# Reading a nanobody interface, round by round

Our target is the bacterial UPF0235 protein DDW17_04230.

Target sequence: MVKIALKVITNAKKREIKMEGSSLKIKLISSPGEGKANQELVNFLSSMFGVKKSEIKIIRGEKERKKLLSLPLDEEVFRRIIEKIQRLQ

Starting nanobody, numbered sequentially along the chain: DVQLVESGGGLVQAGGSLRVSCAASGRLFPGSVMGWFRQAPGKEREFVAAIRLLLDRTYYADSVKGRFTISRDSAKNTVYLQMNSLKPEDTAVYYCAAGEVGDVSEIIRPSSYEYWGQGTQVTVSS

Folding the sequences together gives this model.
């Protein structure tokens, strides 16, 4: 299990992921509210990291822009994916 | 808005090799999966192989492991399926698929994929 801190931006024109300092910035298309943004976040991370949606947990900040999530990944695999995302920036 | 175009199908003798390609036009998200399904007459479409574009992580159906290799050209949105040691039971229409797909339980299901090619026929004669 890996815990990640991230910031969510809603109402974007496209989904995007990038590193800002030591945390992730995630842009989502959904409007804020009613859980749609959180569902889009979980789906996006599931596809990016190749993990089950049901095993992604929002630990803190369910209703807030700044969130802490748990991902079912090894730390090494997580770091390799993050490094690739940074190089794509 | 992605279009997938398969190429490279054909007739080959059992024991032979064939390489099929799938070119994607348009933009795929970085975490997208591209893969291959096949459908023989009278059978359901079945999973063959897939590659997750982020880190080129690969997945194979048990029936093709060790014989088929999926790869891609990182400079192009093109994936390849190298098919070696072909058997008559590999005869099928091979379809390219792409989408934002989660873990392996989703990768093996046709319903997980948003975009599909029109297919290319592979025929393996005895």
């Amino acid at each position: 299990m890996v815990k990640i801190a991230l910031k969510v931006i809603t109402n974007a024109k496209k989904r995007e992921i990038k590193m800002e300092g030591s945390s992730l910035k995630i842009k989502l298309i959904s409007s804020p509210g009613e859980g749609k943004a959180n569902q889009e976040l979980v789906n996006f991370l599931s596809s990016m990291f190749g993990v089950k949606k049901s095993e992604i947990k929002i630990i803190r900040g369910e209703k807030e822009r700044k969130k802490l999530l748990s991902l079912p990944l090894d730390e090494e695999v997580f770091r390799r994916i993050i490094e690739k995302i940074q190089r794509l920036q | 808005d992605v279009q997938l175009v398969e190429s490279g199908g054909g007739l080959v003798q059992a024991g032979g090799s064939l390489r099929v390609s799938c070119a994607a036009s348009g933009r795929l998200f970085p975490g997208s999966v591209m893969g291959w399904f096949r459908q023989a007459p009278g059978k359901e479409r079945e999973f063959v192989a897939a590659i997750r574009l982020l880190l080129d992580r690969t997945y194979y159906a048990d029936s093709v492991k060790g014989r088929f290799t999926i790869s891609r050209d990182s400079a192009k949105n093109t994936v390849y399926l190298q098919m070696n040691s072909l058997k008559p039971e590999d005869t099928a229409v091979y379809y390219c698929a792409a989408g934002e797909v989660g873990d392996v339980s989703e990768i093996i299901r046709p319903s997980s994929y948003e975009y599909w090619g029109q297919g290319t026929q592979v025929t393996v004669s005895s």

Every structure and binding outcome here was predicted by computer, and none was measured.

## Round 1: E100D and D103E

We began in the binder's CDR3, where E100 formed a salt bridge with target R15 and D103 rested against target V51 and K52. E100D shortened one acid, and D103E lengthened the other.

Predicted affinity was far lower, with no reliable pose, so the start remained our working design. Both charges were preserved, which suggests that reach mattered at one or both positions.

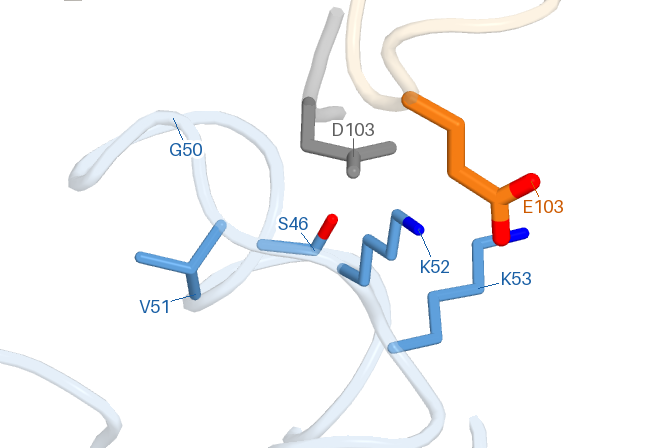
Binder D103E near target V51, K52 and K53, with the old side chain gray, the new one orange and target residues blue. Each close-up shows one of several predicted models, with close polar atoms joined by dashes; some don't hold up in repeat predictions, and the text doesn't count them.

## Round 2: R52N and E106W

In CDR2, binder R52 hydrogen-bonded to the target's S47 backbone and lay against its G50. In CDR3, E106 paired with target K53. These became asparagine and tryptophan.

The variant scored far below the working design and could not be placed with confidence. Asparagine may have been too short, and tryptophan could not replace a salt bridge; either might have been responsible.

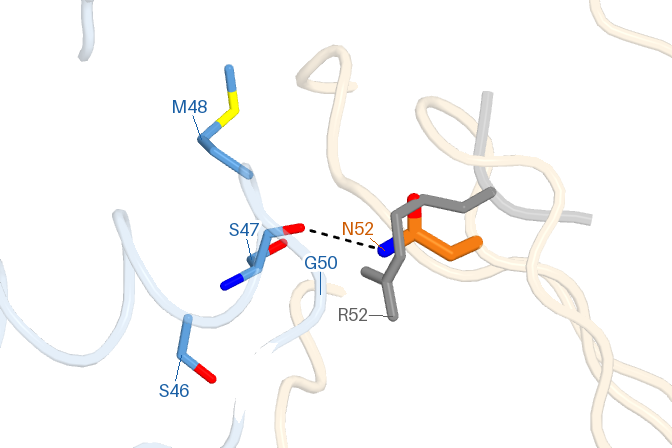
Binder R52N beside target S46, S47, M48 and G50.

## Round 3: F29Q and E106Y

F29Q replaced a CDR1 ring that leaned on target R15, while E106Y replaced the acid facing target K53.

Predicted binding was sharply reduced, and no dependable pose emerged. Losing the K53 pairing was a suspect again, but so was losing an aromatic face against arginine.

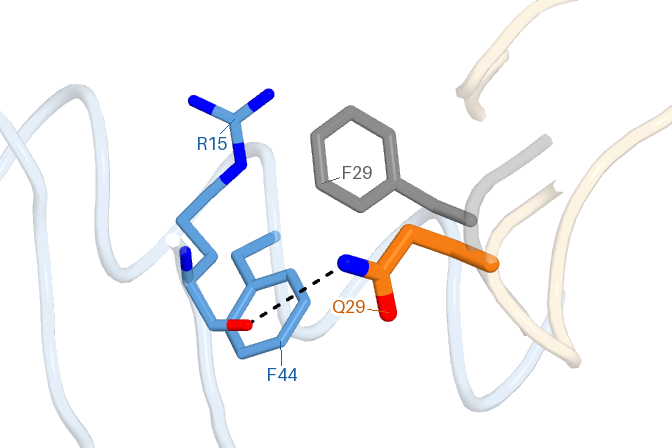
Binder F29Q with target R15 and F44.

## Round 4: G31L and L54R

Binder G31, in CDR1, made a backbone hydrogen bond to target S47. L54, in CDR2, nestled against target M48, I81 and K84. They became leucine and arginine, respectively.

The pair was computed to be strongly unfavorable, leaving the pose uncertain. Arginine brought positive charge to a largely hydrophobic patch beside a lysine, and leucine may have crowded a close backbone approach.

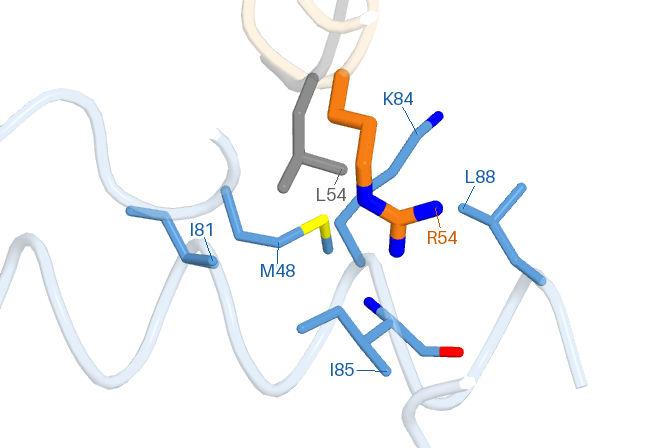
Binder L54R, overlaid on the working design's pose, near target M48, I81 and K84.

## Round 5: R52H and I108P

R52H changed the binder arginine contacting target S47 and G50. I108P changed a CDR3 residue with no lasting target contact.

Predicted affinity was higher, and this became the working design. H52 kept the bond to the S47 backbone, while P108 stayed clear of the target. Binder L54 gained a backbone hydrogen bond to target K84, and binder R57 traded a bond to the target's F49 backbone for one to G50. Binder L55 and D103 lost contact with target R80 and V51, respectively.

Perhaps histidine kept the useful bond with less positive charge near a basic surface, or proline steadied the loop. We could not separate the two.

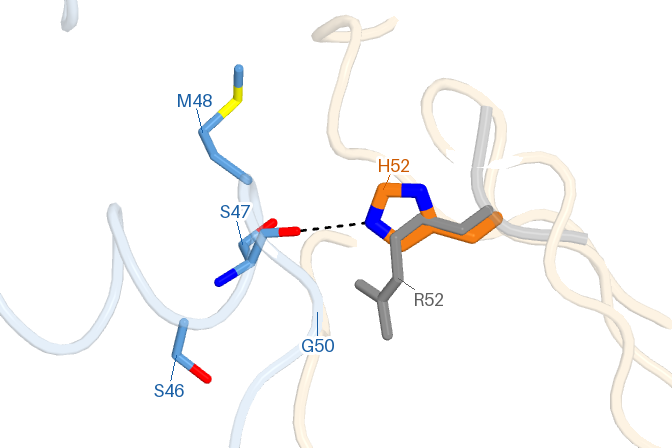
Binder R52H beside target S46, S47, M48 and G50.

## Round 6: R27E

R27E reversed a charge in CDR1. Binder R27 had been near target K14 at the start, but had no stable contact in the working design.

Predicted binding was essentially unchanged, and the mutation was not kept. E27 found no steady partner either, which probably explains the indifference.

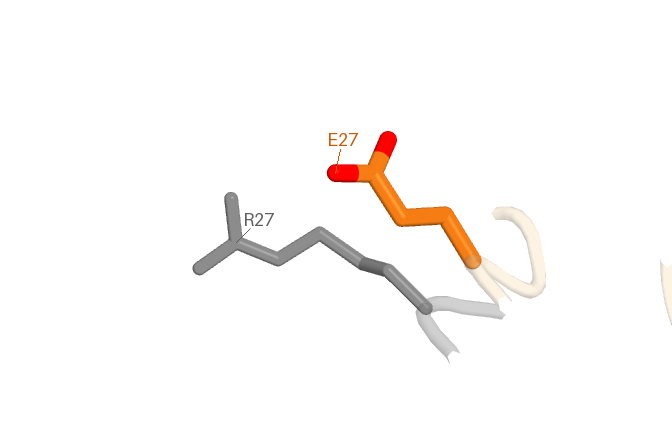
Binder R27E, with no target residue close enough to draw.

## Round 7: D56K and G102N

Binder D56, in CDR2, just brushed target K84. G102, in CDR3, skimmed target S46, S47, G50 and V51, where a helix runs into a loop. They became lysine and asparagine.

This variant scored well below the working design, with no trustworthy pose. Light contacts may still have been demanding: lysine could have repelled K84, and asparagine may not have fitted where glycine did.

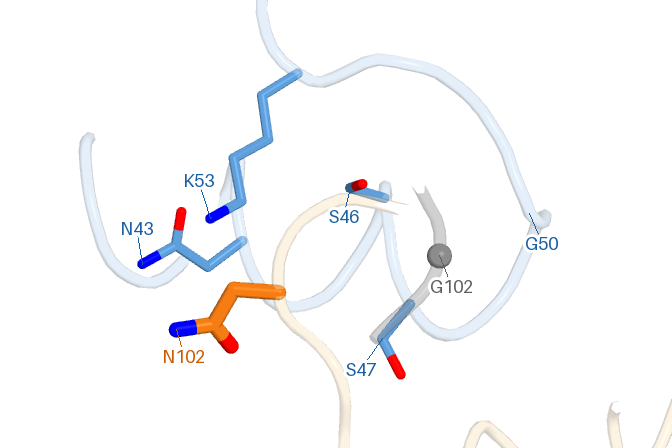
Binder G102N, overlaid on the working design's pose, near target S46, S47 and G50.

## Round 8: L55F and D103T

L55F enlarged the CDR2 leucine touching target I81. D103T removed the binder's negative charge next to target K52.

Predicted affinity was much lower, and the binding geometry was unresolved. The ring may have been too bulky, or the acid may have been needed beside the lysine.

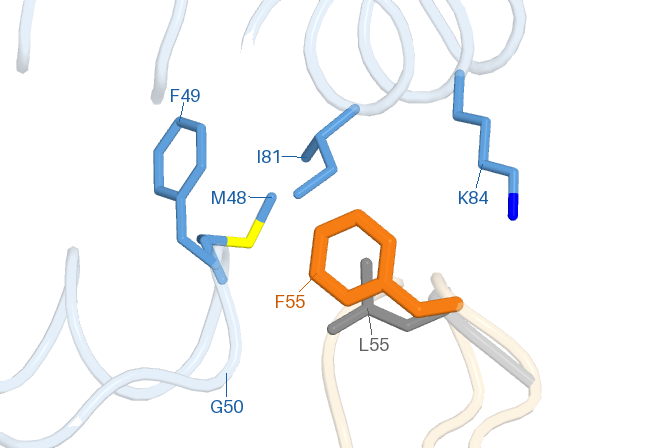
Binder L55F, overlaid on the working design's pose, near target M48, F49 and I81.

## Round 9: F29A and L54F

By now, binder F29 only grazed target R15. L54 sat against target M48, K84 and I85, with a backbone bond to K84. F29A removed one ring, and L54F added another.

The variant scored about level with the working design and was set aside. A29 had no persistent contact, whereas F54 kept leucine's interactions and reached target L88. The patch apparently had room for a larger hydrophobic group, although a gain there could have masked a loss at binder position 29.

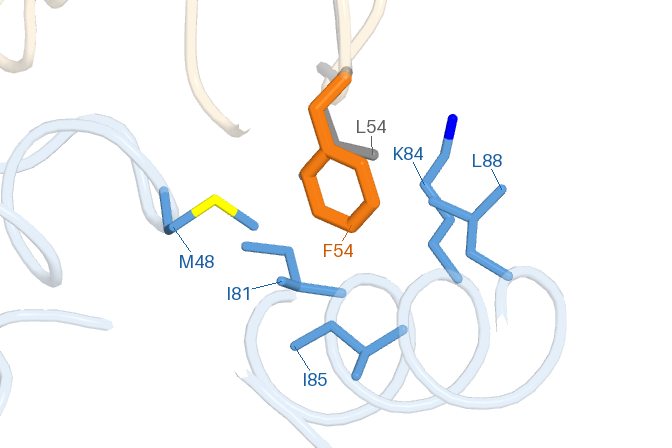
Binder L54F among target M48, I81, K84, I85 and L88.

## Round 10: F29W and D103G

F29W enlarged the binder ring near target R15, and D103G removed the side chain lying against target K52.

Together they were computed to be highly unfavorable, and no convincing pose was found. Glycine may have loosened CDR3 while giving up the K52 contact, though crowding by tryptophan was also possible.

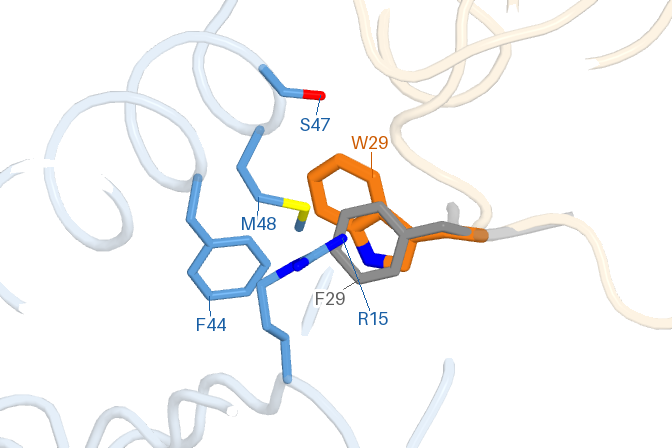
Binder F29W, overlaid on the working design's pose, near target R15, F44 and M48.

## Round 11: G102Y and D103I

These mutations altered CDR3 neighbors: G102, close to the target's helix end around S47, and D103, against target K52.

Predicted binding was greatly reduced, without a credible pose. Tyrosine plausibly lacked room, and isoleucine offered lysine no complementary charge. Every change at binder 103 had so far accompanied a large loss, but never as the only mutation.

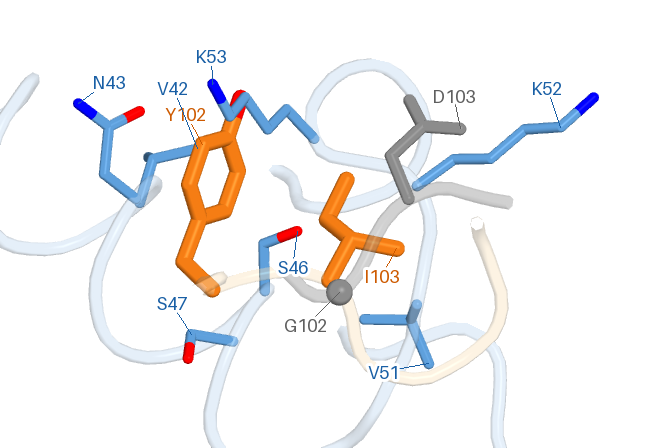
Binder G102Y and D103I, overlaid on the working design's pose, near target S46, S47, V51 and K52.

## Round 12: E100A

E100A trimmed away the CDR3 acid that paired with target R15.

Predicted affinity fell far below that of the working design. A100 made only glancing contact with target S47. Binder V101 gained a backbone bond to S47, and binder D103 shifted from target K52 to K53, but these adjustments did not compensate.

Here one mutation stood alone, so we had our clearest evidence that the R15 salt bridge mattered. It also suggested that the shorter aspartate in round 1 had struggled to reach.

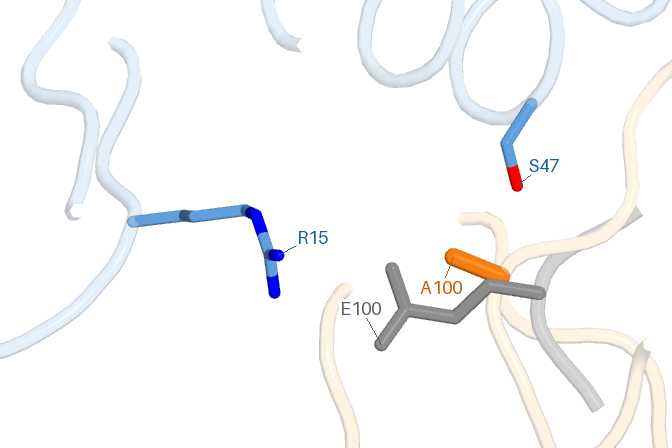
Binder E100A with target R15 and S47.

## Round 13: L54M and V101M

Methionine replaced both binder L54, which touched target M48, K84 and I85, and CDR3's V101, which lightly met target S47.

Predicted binding was about the same, and the working design stayed. M54 kept the old contacts and extended to target L88, while M101 remained marginal. Binder R72 came near the like-charged target K84, possibly offsetting the extra packing. Once again, reaching L88 came with no net benefit.

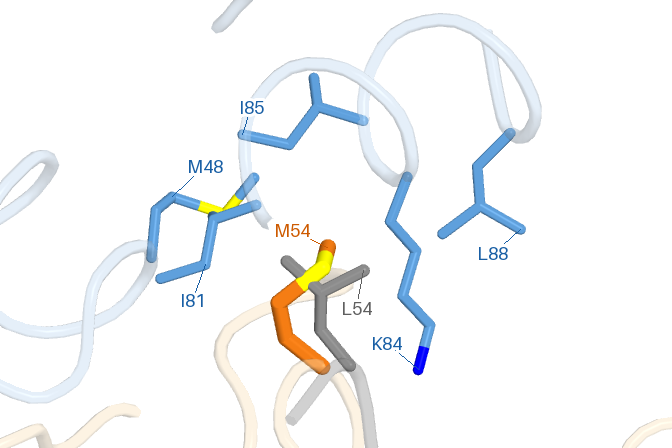
Binder L54M among target M48, I81, K84, I85 and L88.

## Round 14: L55W and G102Y

L55W put tryptophan in place of the binder leucine against target I81. G102Y put tyrosine in place of the glycine near target S47 and G50.

The result scored far below the working design, and its pose was unreliable. Both positions had already featured in large losses when enlarged, so crowding at either was a reasonable guess.

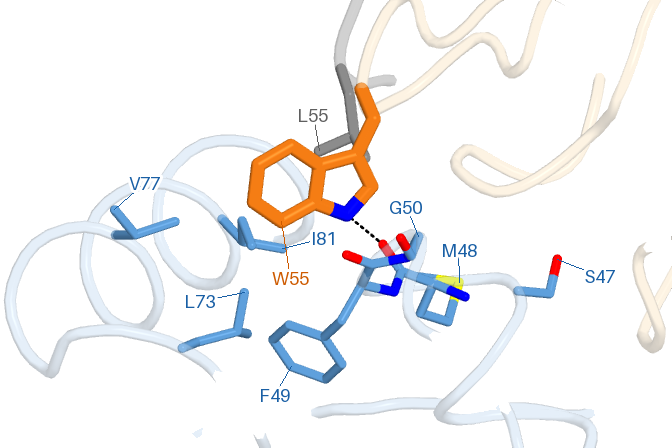
Binder L55W near target M48, F49, V77 and I81.

## Round 15: R27E and V101I

R27E returned, at a binder position still lacking a steady contact. With it came V101I, slightly enlarging the residue that brushed target S47.

Predicted binding was improved, and both mutations entered the working design. E27 now formed a salt bridge with target K14, though I101 still only brushed S47. Binder G102 gained a backbone-to-backbone hydrogen bond with target V51, while binder L54 lost its bond to target K84 and its contact with I85.

Since R27E alone had been neutral, isoleucine may have adjusted the fit, either helping by itself or letting the acid reach K14.

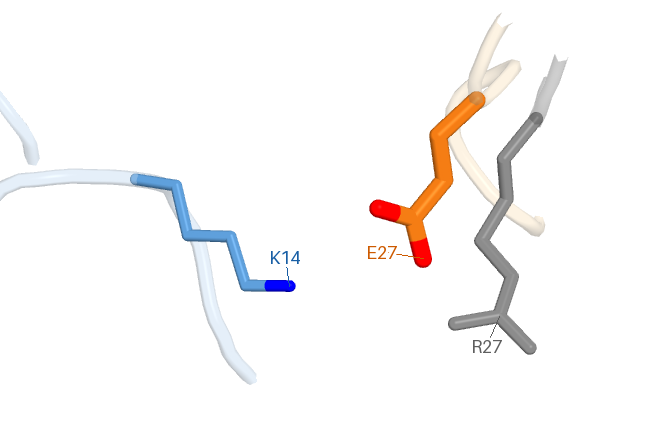
Binder R27E with target K14.

## Round 16: L28I

L28I changed the branching of a CDR1 side chain that had no regular target contact.

The mutation was computed to be favorable and was carried forward. I28 made no steady contact either, but binder G31 regained its backbone bond to target S47. Direct contacts at position 28 did not explain the gain; a subtle reshaping of the loop might have.

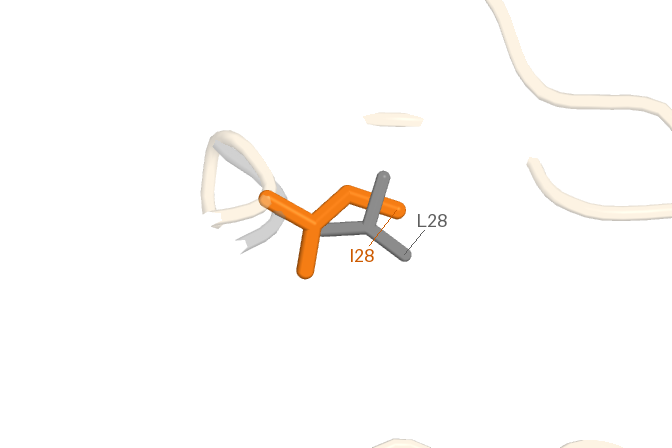
Binder L28I, with no target residue close enough to draw.

## What the predictions favored

That last design was the best overall. Carrying R27E, L28I, R52H, V101I and I108P, it scored far above the start and had a confidently modelled interface.

Final sequence: DVQLVESGGGLVQAGGSLRVSCAASGEIFPGSVMGWFRQAPGKEREFVAAIHLLLDRTYYADSVKGRFTISRDSAKNTVYLQMNSLKPEDTAVYYCAAGEIGDVSEIPRPSSYEYWGQGTQVTVSS

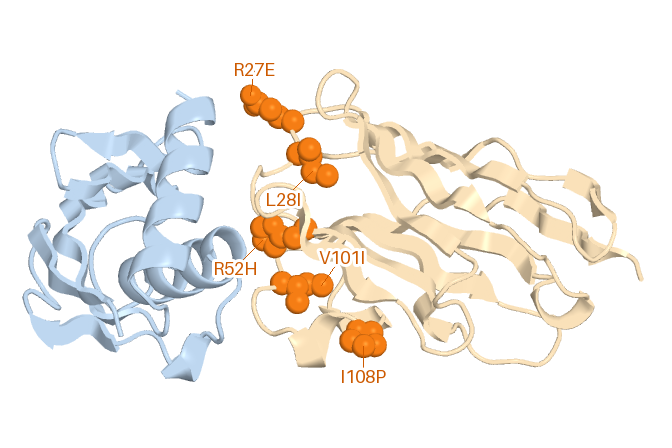
The final complex, with the target pale blue, the binder pale orange and side chains that differ from the start as orange spheres.

So what did this target want? The predictions favored binder acids facing its basic residues, above all E100 against R15. Binder D56 paired with target K84, and D103 lay against K52. The bridge from E27 to target K14 was less certain, as it did not persist in the final model.

They also favored a close approach to the target's helix end, with binder G31 and H52 hydrogen-bonding to S47, and G102 to V51. Hydrophobic packing completed the interface: binder F29 against target R15, F44 and M48, P30 against L88, L54 against M48 and K84, and L55 against I81. Binder position 54 appeared to accept leucine, phenylalanine or methionine.

The firmest thing to avoid was removing binder E100. With less certainty, because the mutations came in pairs, the predictions argued against replacing binder D103 or E106, enlarging G31, L55 or G102, and putting positive charge at 54 or 56.